The target is acylphosphatase from Betaproteobacteria.

Target sequence: MNSVLEARRLVISGQVQGVSFRAAMVTEARRHGARGWVRNLTGGQVEAVIGGSGETVALMIAWARRGPPAALVTQVLVEEAQPEALTDYEHFIQIASL

Starting antibody Fv, numbered sequentially along each chain: VH: QVQLKQSDAELVKPGASVKISCKASGYDLTDSEAHWVKQKPEQGLDWIGYIDTEFGDTKYNEKFKDKVTLTADKSSSTASMHLNSLTSEDSAVYFCKRPDPFFAYWGQGTTLTVSS VL: DILMTQSHKFMSTSVGDRVSITCKASQDINKYLAWYQQKPGRSPKVLIYSATSRYTGVPDRFTGSGSGTDFTLTISNVQSEDLTDYFCQQSKSSPRTFGVGTKLELK

Folding the sequences together gives this model.
Amino acid sequence: MNSVLEARRLVISGQVQGVSFRAAMVTEARRHGARGWVRNLTGGQVEAVIGGSGETVALMIAWARRGPPAALVTQVLVEEAQPEALTDYEHFIQIASL
Amino acid sequence: QVQLKQSDAELVKPGASVKISCKASGYDLTDSEAHWVKQKPEQGLDWIGYIDTEFGDTKYNEKFKDKVTLTADKSSSTASMHLNSLTSEDSAVYFCKRPDPFFAYWGQGTTLTVSS
Amino acid sequence: DILMTQSHKFMSTSVGDRVSITCKASQDINKYLAWYQQKPGRSPKVLIYSATSRYTGVPDRFTGSGSGTDFTLTISNVQSEDLTDYFCQQSKSSPRTFGVGTKLELK
């Protein structure tokens, strides 16, 4: 139904684990109709791949730079990702962390 | 690691209903999707639909919308597929699956046989 | 619905050969194409996503190519465990649809 026109991989650094970042990101992704996934990395970062319209992806990146109230985001690295890989997802989900 | 374990094979009579379950296990299993696929013997696969295990949203392939109801129980990490008004056309192997960028998470399949 | 056609239901080959399995979509699906392998009595296993990208743990003898409407799965140096069923799936449009499969058999 909704096509995935753009996709980006995010690596989010700061005080971002243990602050409900992943759950908040799922909620925010649902508001914008984004597809993809999010997980914690062993180095303390949060990693996500976000797909949707260009507007949806931009809104999600802007949200990720702020994070939920308890988070302290110091950096968001943004890379291109393959939109075609995200059509297996109907929504935005948490996957197993590293 | 994530594993998907489906309920055992079922032999049922026409007109009955059946529930096929798919239990996920592993760490950090929240906010997920369960997709369901039908495979008849020596035929292709049909995507049935999905359920969001956190919020309960569903989407069905139109050809199954009157046959199938999907549910999820977050506390037990179990997704279930309910098939009603069974006929011989419903005899198939049914798979659950979960999307993942690194691993193929498919259940082992549940064989449903509808026989008079 | 987008029809996925695999023109060969059966293909014969020998261990060590190179074989190509084709899949054609009834309309342009860009690179929204996956390839699956399925052994008898087992669940499907994804090999290729995005038409050309190998899934984790898939041997590099499996190669996907194509875009638009014409797609190919190539198996180089065929192994005995590769003599099984292969099918494509599109994810461009809902509902997701599958080819009926190609069975790779020993010559």
């Amino acid at each position: 139904m909704n096509s995935v026109l753009e996709a980006r991989r995010l690596v989010i650094s700061g005080q971002v684990q243990g602050v409900s970042f992943r759950a908040a990101m799922v909620t925010e992704a649902r508001r914008h109709g984004a597809r993809g996934w999010v997980r914690n990395l062993t180095g303390g970062q949060v990693e996500a791949v976000i797909g949707g319209s260009g507007e949806t992806v931009a809104l999600m990146i802007a949200w990720a730079r702020r994070g939920p109230p308890a988070a302290l985001v110091t950096q968001v690295l943004v890379e291109e990702a393959q939109p075609e890989a995200l059509t297996d997802y109907e929504h935005f989900i948490q996957i197993a962390s590293l | 690691q994530v594993q998907l374990k489906q309920s055992d094979a079922e032999l049922v009579k026409p007109g009955a209903s059946v529930k096929i379950s798919c239990k996920a296990s592993g760490y950090d299993l929240t906010d997920s999707e369960a997709h369901w696929v039908k495979q008849k013997p020596e035929q292709g696969l049909d995507w049935i639909g999905y359920i969001d295990t956190e919020f309960g949203d569903t989407k069905y392939n139109e050809k199954f919308k009157d046959k199938v109801t999907l549910t999820a129980d977050k506390s037990s990490s179990t997704a279930s597929m309910h098939l009603n008004s069974l006929t011989s056309e419903d005899s198939a192997v049914y798979f659950c699956k979960r999307p993942d960028p690194f691993f193929a998470y498919w259940g082992q399949g549940t064989t449903l046989t509808v026989s008079s | 619905d987008i029809l996925m056609t695999q023109s060969h239901k059966f293909m014969s080959t020998s261990v060590g050969d190179r074989v190509s399995i084709t899949c054609k979509a009834s309309q342009d699906i860009n690179k929204y194409l996956a390839w699956y392998q399925q052994k008898p009595g087992r669940s499907p296993k994804v090999l290729i996503y995005s038409a050309t990208s190998r899934y984790t743990g898939v041997p590099d003898r499996f190669t996907g190519s194509g875009s638009g409407t014409d797609f190919t799965l190539t198996i180089s140096n065929v192994q005995s465990e590769d003599l099984t069923d292969y099918f494509c799936q599109q994810s461009k449009s809902s509902p997701r649809t599958f080819g009926v499969g190609t069975k790779l058999e020993l010559k």

All structures and binding outcomes here are computer predictions, not measurements.

## Design 1: VH 99, VL 32 and 96

With VH P99R, VL Y32F and VL R96G, the binder is predicted to bind far worse than the starting design, which serves as the reference. No reliable complex emerges. In the reference, VH P99 rests against target D88 and Y89, VL Y32 hydrogen-bonds to the target V4 backbone, and VL R96 pairs with target E90. Phenylalanine and glycine cannot keep those polar links, and arginine is much longer than proline, so any of the replacements could contribute.

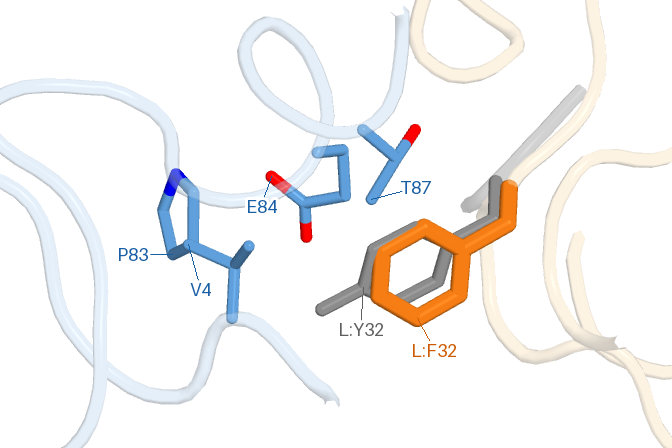
VL Y32F overlaid on the reference pose near target V4, E84 and T87, with the old side chain gray, the new one orange and target residues blue. Dashes in these pictures mark polar contacts in a single prediction; the text counts only contacts that most of the models share.

## Design 2: VH 33 and 55

With VH E33R and VH F55M introduced, predicted affinity falls sharply, and the binding mode is uncertain. VH E33, in CDR-H1, accepts hydrogen bonds from the backbone of target E90 and H91, a role arginine's side chain cannot fill. Methionine also removes the ring that VH F55 lays against target R30. The two effects are not separated.

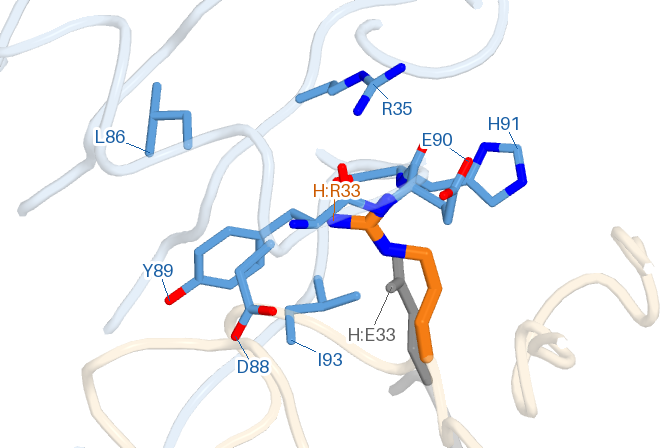
VH E33R overlaid on the reference pose near target Y89, E90, H91 and I93.

## Design 3: VH 28, VL 32 and 96

Modelled binding by the VH D28V, VL Y32M and VL R96W variant trails the reference badly, with no dependable placement on the target. VH D28 has no lasting contact to lose. The VL replacements are likelier causes: methionine lacks the hydroxyl for bonding to target V4, and tryptophan has no charge to offer target E90.

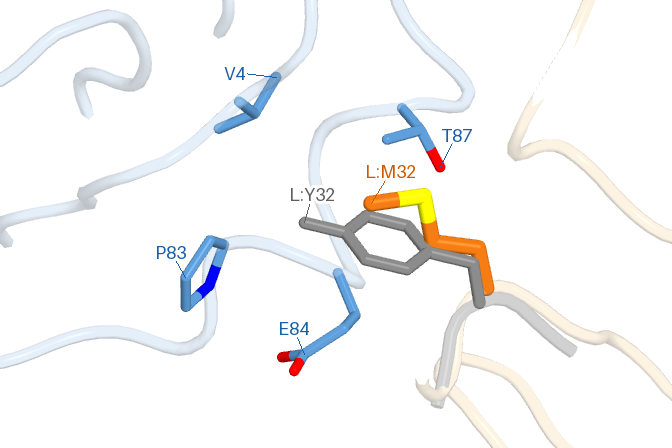
VL Y32M overlaid on the reference pose near target V4, E84 and T87.

## Design 4: VH 52, VL 32 and 49

Computed binding strength for VH D52N, VL Y32F and VL Y49H is lower than for the reference. VH N52 loses the salt bridge to target R30. VL F32 still lies against target E84 and T87 but no longer bonds to V4, while VL H49 only grazes target Q82 and A85, where tyrosine sat against A85. New hydrogen bonds to target D88 and Y89 apparently do not compensate. The complex does survive VL Y32F, suggesting that this replacement alone does not explain design 1.

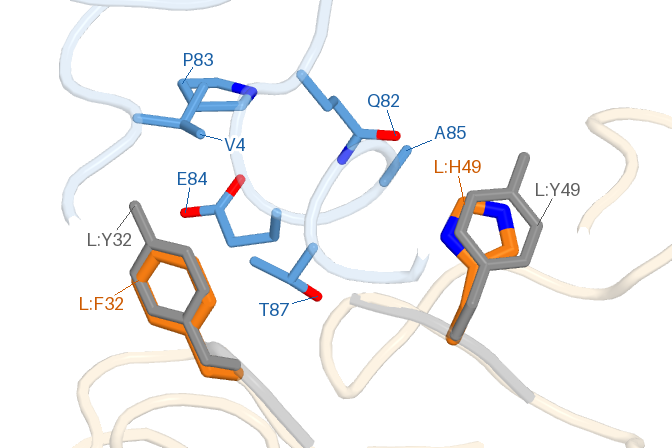
VL Y32F and VL Y49H near target V4, Q82, E84, A85 and T87.

## Design 5: VL 32, 50 and 53

The binder with VL Y32N, VL S50N and VL S53D is expected to bind much less avidly than the reference. Its position is unresolved. Asparagine removes the VL 32 ring from target E84 and T87, and both CDR-L2 serines that hydrogen-bond to target Q82 are replaced. Aspartate may also be unwelcome near this acidic stretch of the target.

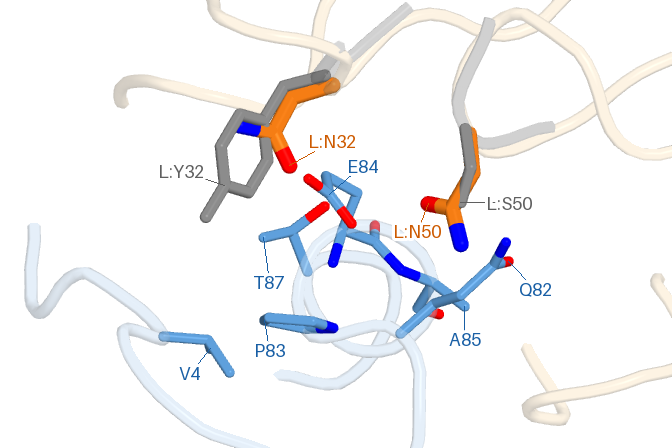
VL Y32N and VL S50N overlaid on the reference pose near target Q82, E84, A85 and T87.

## Design 6: VH 32 and 98, VL 32

Modelling places VH S32T, VH R98S and VL Y32I far below the reference, without a trustworthy complex. VH S32 only brushes target I93, but VH R98 hydrogen-bonds to the target Q94 backbone, probably beyond serine's reach. Isoleucine offers neither the ring nor the hydroxyl of VL Y32. Lost backbone bonds from both chains are a plausible cause.

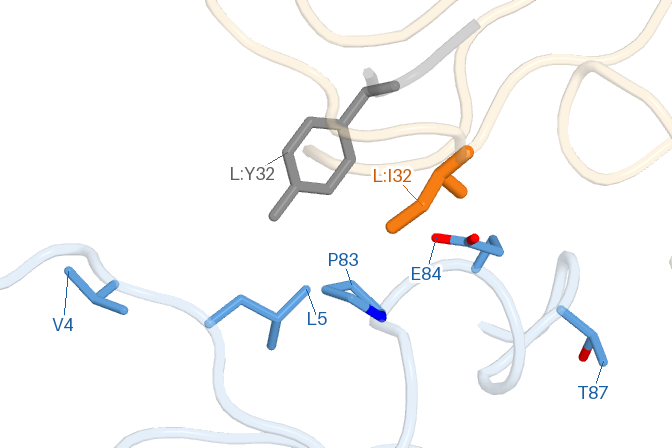
VL Y32I near target V4, L5, E84 and T87.

## Design 7: VH 52

As for VH D52N alone, the binder ends up with weaker predicted binding than the reference. The CDR-H2 aspartate forms a salt bridge with target R30 and sits against H91, whereas asparagine only skims R30, H91 and I93. The side chains are nearly the same size, so the negative charge appears to be what matters. This replacement could also account for the decline in design 4.

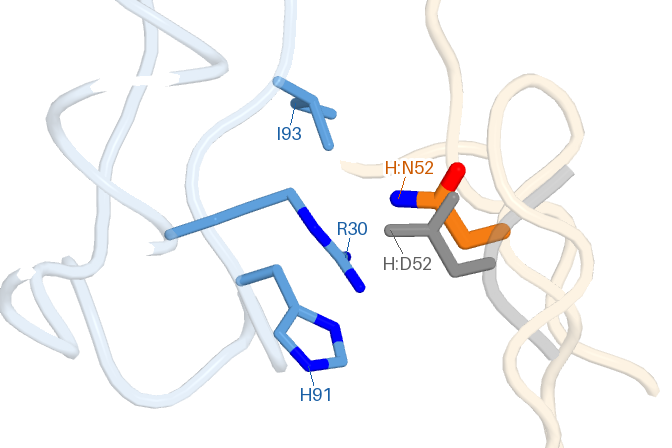
VH D52N near target R30, H91 and I93.

## Design 8: VH 31 and 33, VL 49

With VH D31E, VH E33F and VL Y49F introduced, computed affinity drops steeply, and no convincing arrangement is found. The first replacement lengthens a side chain bonded to target Q94, and the last keeps the ring that meets target A85. VH E33F is the most drastic and the leading suspect, since phenylalanine cannot bond to the backbone of target E90 and H91.

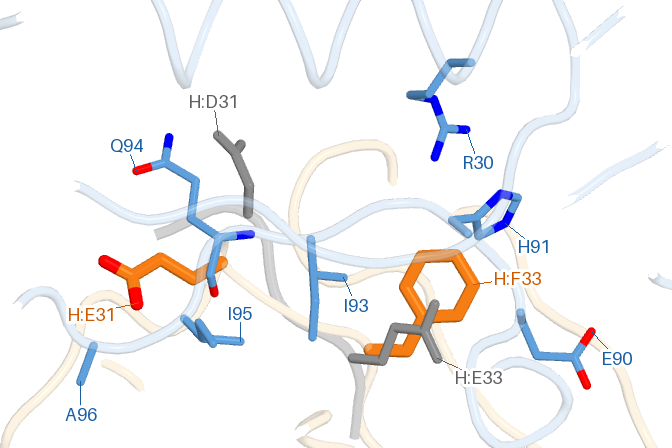
VH E33F and VH D31E overlaid on the reference pose near target E90, H91, I93 and Q94.

## Design 9: VH 31

Predicted binding by the VH D31Y variant surpasses that of the reference. Tyrosine gives up aspartate's side-chain hydrogen bond to target Q94 but keeps the bond between their backbones. It still touches target V26 and Q94, and now reaches A23. Covering this small nonpolar patch on the helix seems worth more than the lost bond. This design becomes the reference.

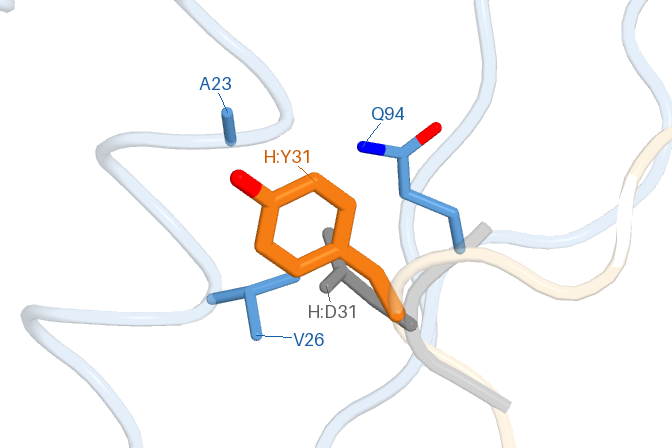
VH D31Y near target A23, V26 and Q94.

## Design 10: VH 98, VL 50 and 96

Binding strength for VH R98M, VL S50R and VL R96Y is predicted to be lower than for the reference. VH M98 loses the bond to target Q94. VL R50 lies against target E84 and A85 without the bond to the A85 backbone that serine makes in this reference. VL Y96 touches target D88 and hydrogen-bonds to E90, but gives up the salt bridge and the T87 backbone bond. The VH K59 bridge to target E90 also disappears, so the cost may be spread over several polar links.

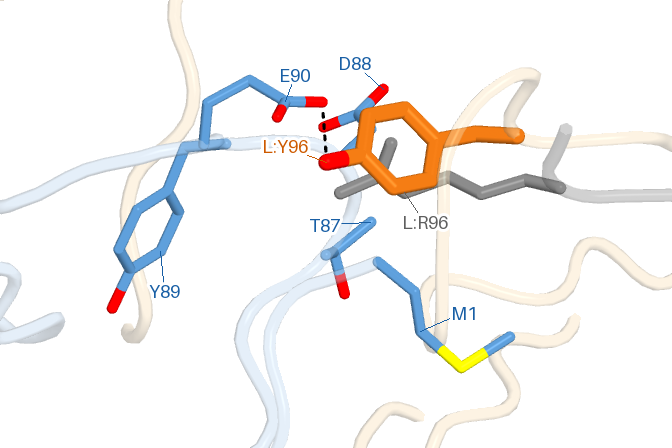
VL R96Y near target T87, D88, Y89 and E90.

## Design 11: VH 55, VL 50

The binder with VH F55W and VL S50G is expected to bind more avidly than the reference. Tryptophan keeps the contact with target R30 and extends to V26, which VH Y31 also covers. Glycine drops the bond to target A85 and only brushes E84, while VH Y27 and VL K31 lose contacts with target A96 and E84, respectively. Broader coverage of the helix is the likelier benefit, though neither replacement is tested alone. Both carry forward into the new reference.

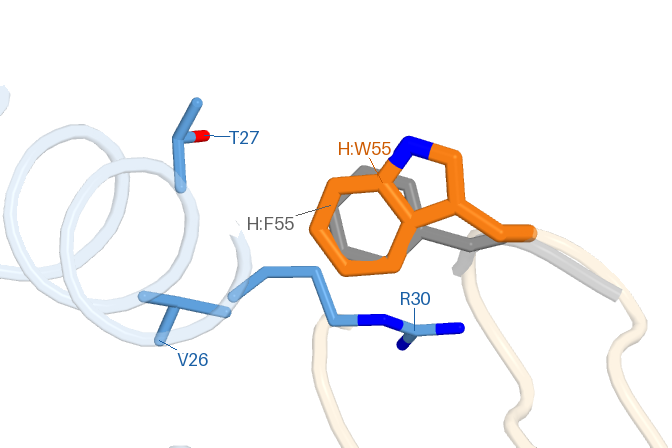
VH F55W near target V26, T27 and R30.

## Design 12: VH 33, 55 and 57

Modelling puts VH E33Y, VH W55F and VH D57S below the reference. The binder shifts on the target. VH Y33 bonds to target R30 and touches H91 and I93, but abandons the backbone bonds to E90 and H91. VH F55 no longer reaches target V26, and VH S57 reduces a salt bridge with R30 to a hydrogen bond. Each surrenders a plausibly useful interaction, so no single cause stands out.

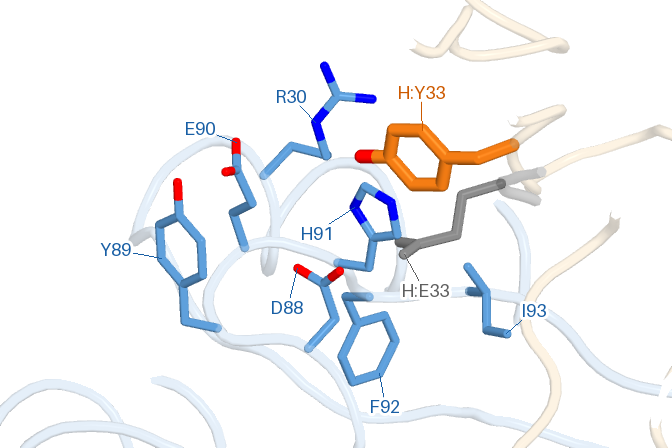
VH E33Y near target R30, E90, H91 and I93.

## Design 13: VH 35 and 101

As for VH H35R and VH P101Y, the binder is predicted to bind far worse than the reference. Arginine forms salt bridges with target D88 and E90, which histidine only grazes. Tyrosine keeps proline's contact with target W37, trades I95 for V49 and A85, and adds a backbone bond to Y89. VH E33 loses its contact with target Y89. These contacts do not explain so large a decline, although crowding or an altered CDR-H3 shape is possible.

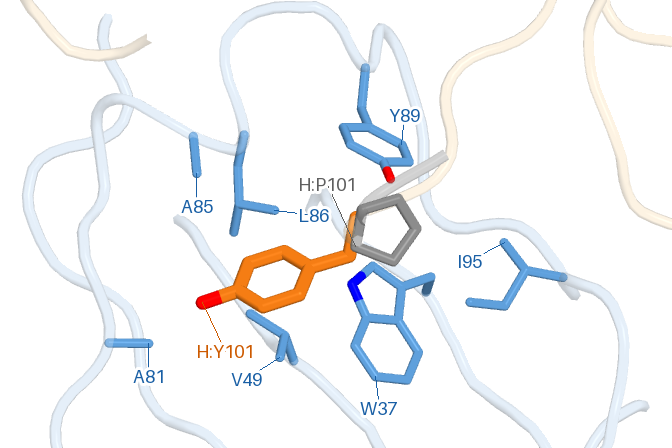
VH P101Y near target W37, V49, A85, Y89 and I95.

## Design 14: VH 104, VL 91 and 95

With VH A104R, VL S91T and VL P95S introduced, predicted affinity rises above the reference. Neither VH 104 nor VL 95 holds a lasting target contact before or after. VL T91 keeps serine's hydrogen bond to target T87 and adds a backbone bond to N2. Nearby, VL K92 engages target M1 and S3, and VL Y32 also reaches S3. Removing the proline may help CDR-L3 meet the target's N-terminus, but the gain belongs to the set. All three replacements enter the reference.

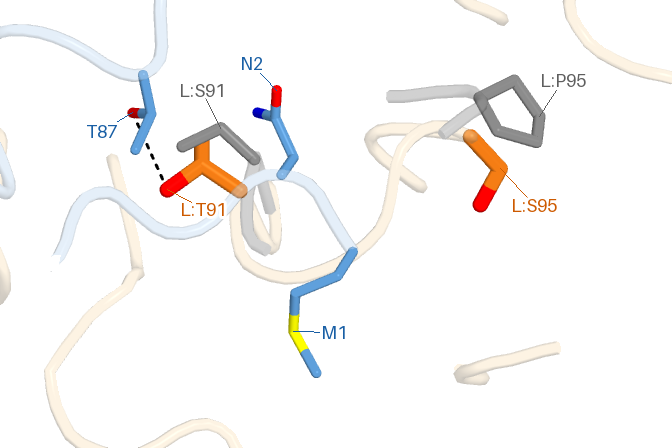
VL S91T and VL P95S with target M1, N2 and T87.

## Design 15: VH 35 and 50

Computed binding by the VH H35Y and VH Y50W variant trails the reference. VH Y35 gains hydrogen bonds to the backbone of target D88 and E90. VH W50 stays against target E90 and H91 but loses tyrosine's bond to H91. That loss, or added bulk beside this loop, may outweigh the gains. As in design 13, more contacts from VH 35 accompany a poorer prediction.

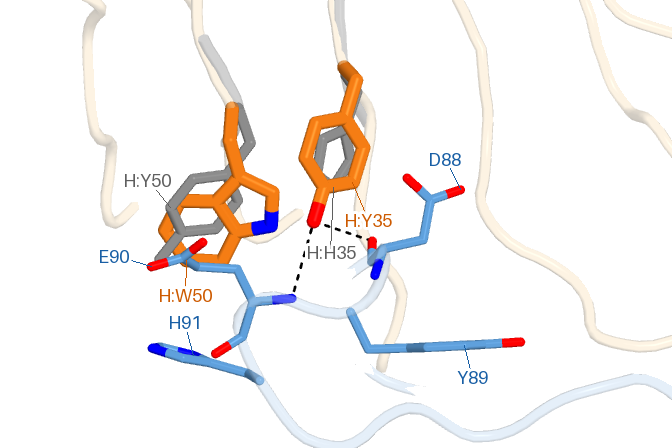
VH Y50W and VH H35Y near target D88, Y89, E90 and H91.

## What the target favors

Design 14 is the best overall, with a confidently modelled interface and predicted binding far stronger than at the start. It carries VH D31Y, F55W and A104R, and VL S50G, S91T and P95S.

Final sequence: VH: QVQLKQSDAELVKPGASVKISCKASGYDLTYSEAHWVKQKPEQGLDWIGYIDTEWGDTKYNEKFKDKVTLTADKSSSTASMHLNSLTSEDSAVYFCKRPDPFFRYWGQGTTLTVSS VL: DILMTQSHKFMSTSVGDRVSITCKASQDINKYLAWYQQKPGRSPKVLIYGATSRYTGVPDRFTGSGSGTDFTLTISNVQSEDLTDYFCQQTKSSSRTFGVGTKLELK

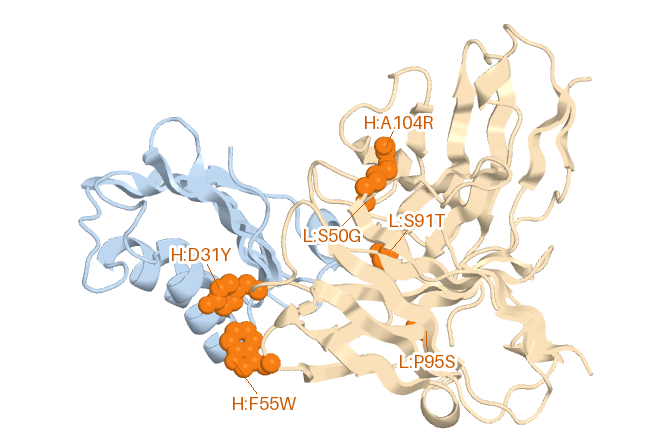
The final complex, with the target pale blue, the binder pale orange and side chains that differ from the start as orange spheres.

At the target helix bearing A23, V26 and R30, the predictions favor large aromatics at VH 31 and 55 alongside aspartates at VH 52 and 57. Tyrosine at VH 31 and aspartate at VH 52 have the firmest support, from single replacements.

Along target T87 to Q94, they favor keeping the existing polar partners: VH E33 and R98 for the backbone, VH Y50 for H91, VH K97 for D88, and VH K59 and VL R96 for E90. VH P99 sits against target D88 and Y89, while VH P101 and F102 give nonpolar cover to W37 and I95. Toward the target's N-terminus and T87, the favored arrangement has tyrosine at VL 32, a small hydroxyl side chain at VL 91, and backbone bonds from CDR-L3.

The predictions argue against neutralizing VH D52. They also disfavor every design that replaces VH E33, VH R98, VL Y32 or VL R96, or enlarges VH H35, though those replacements always come with others. Extra contacts alone do not ensure better predicted binding; the favored designs extend the edges of the interface while preserving its charged center.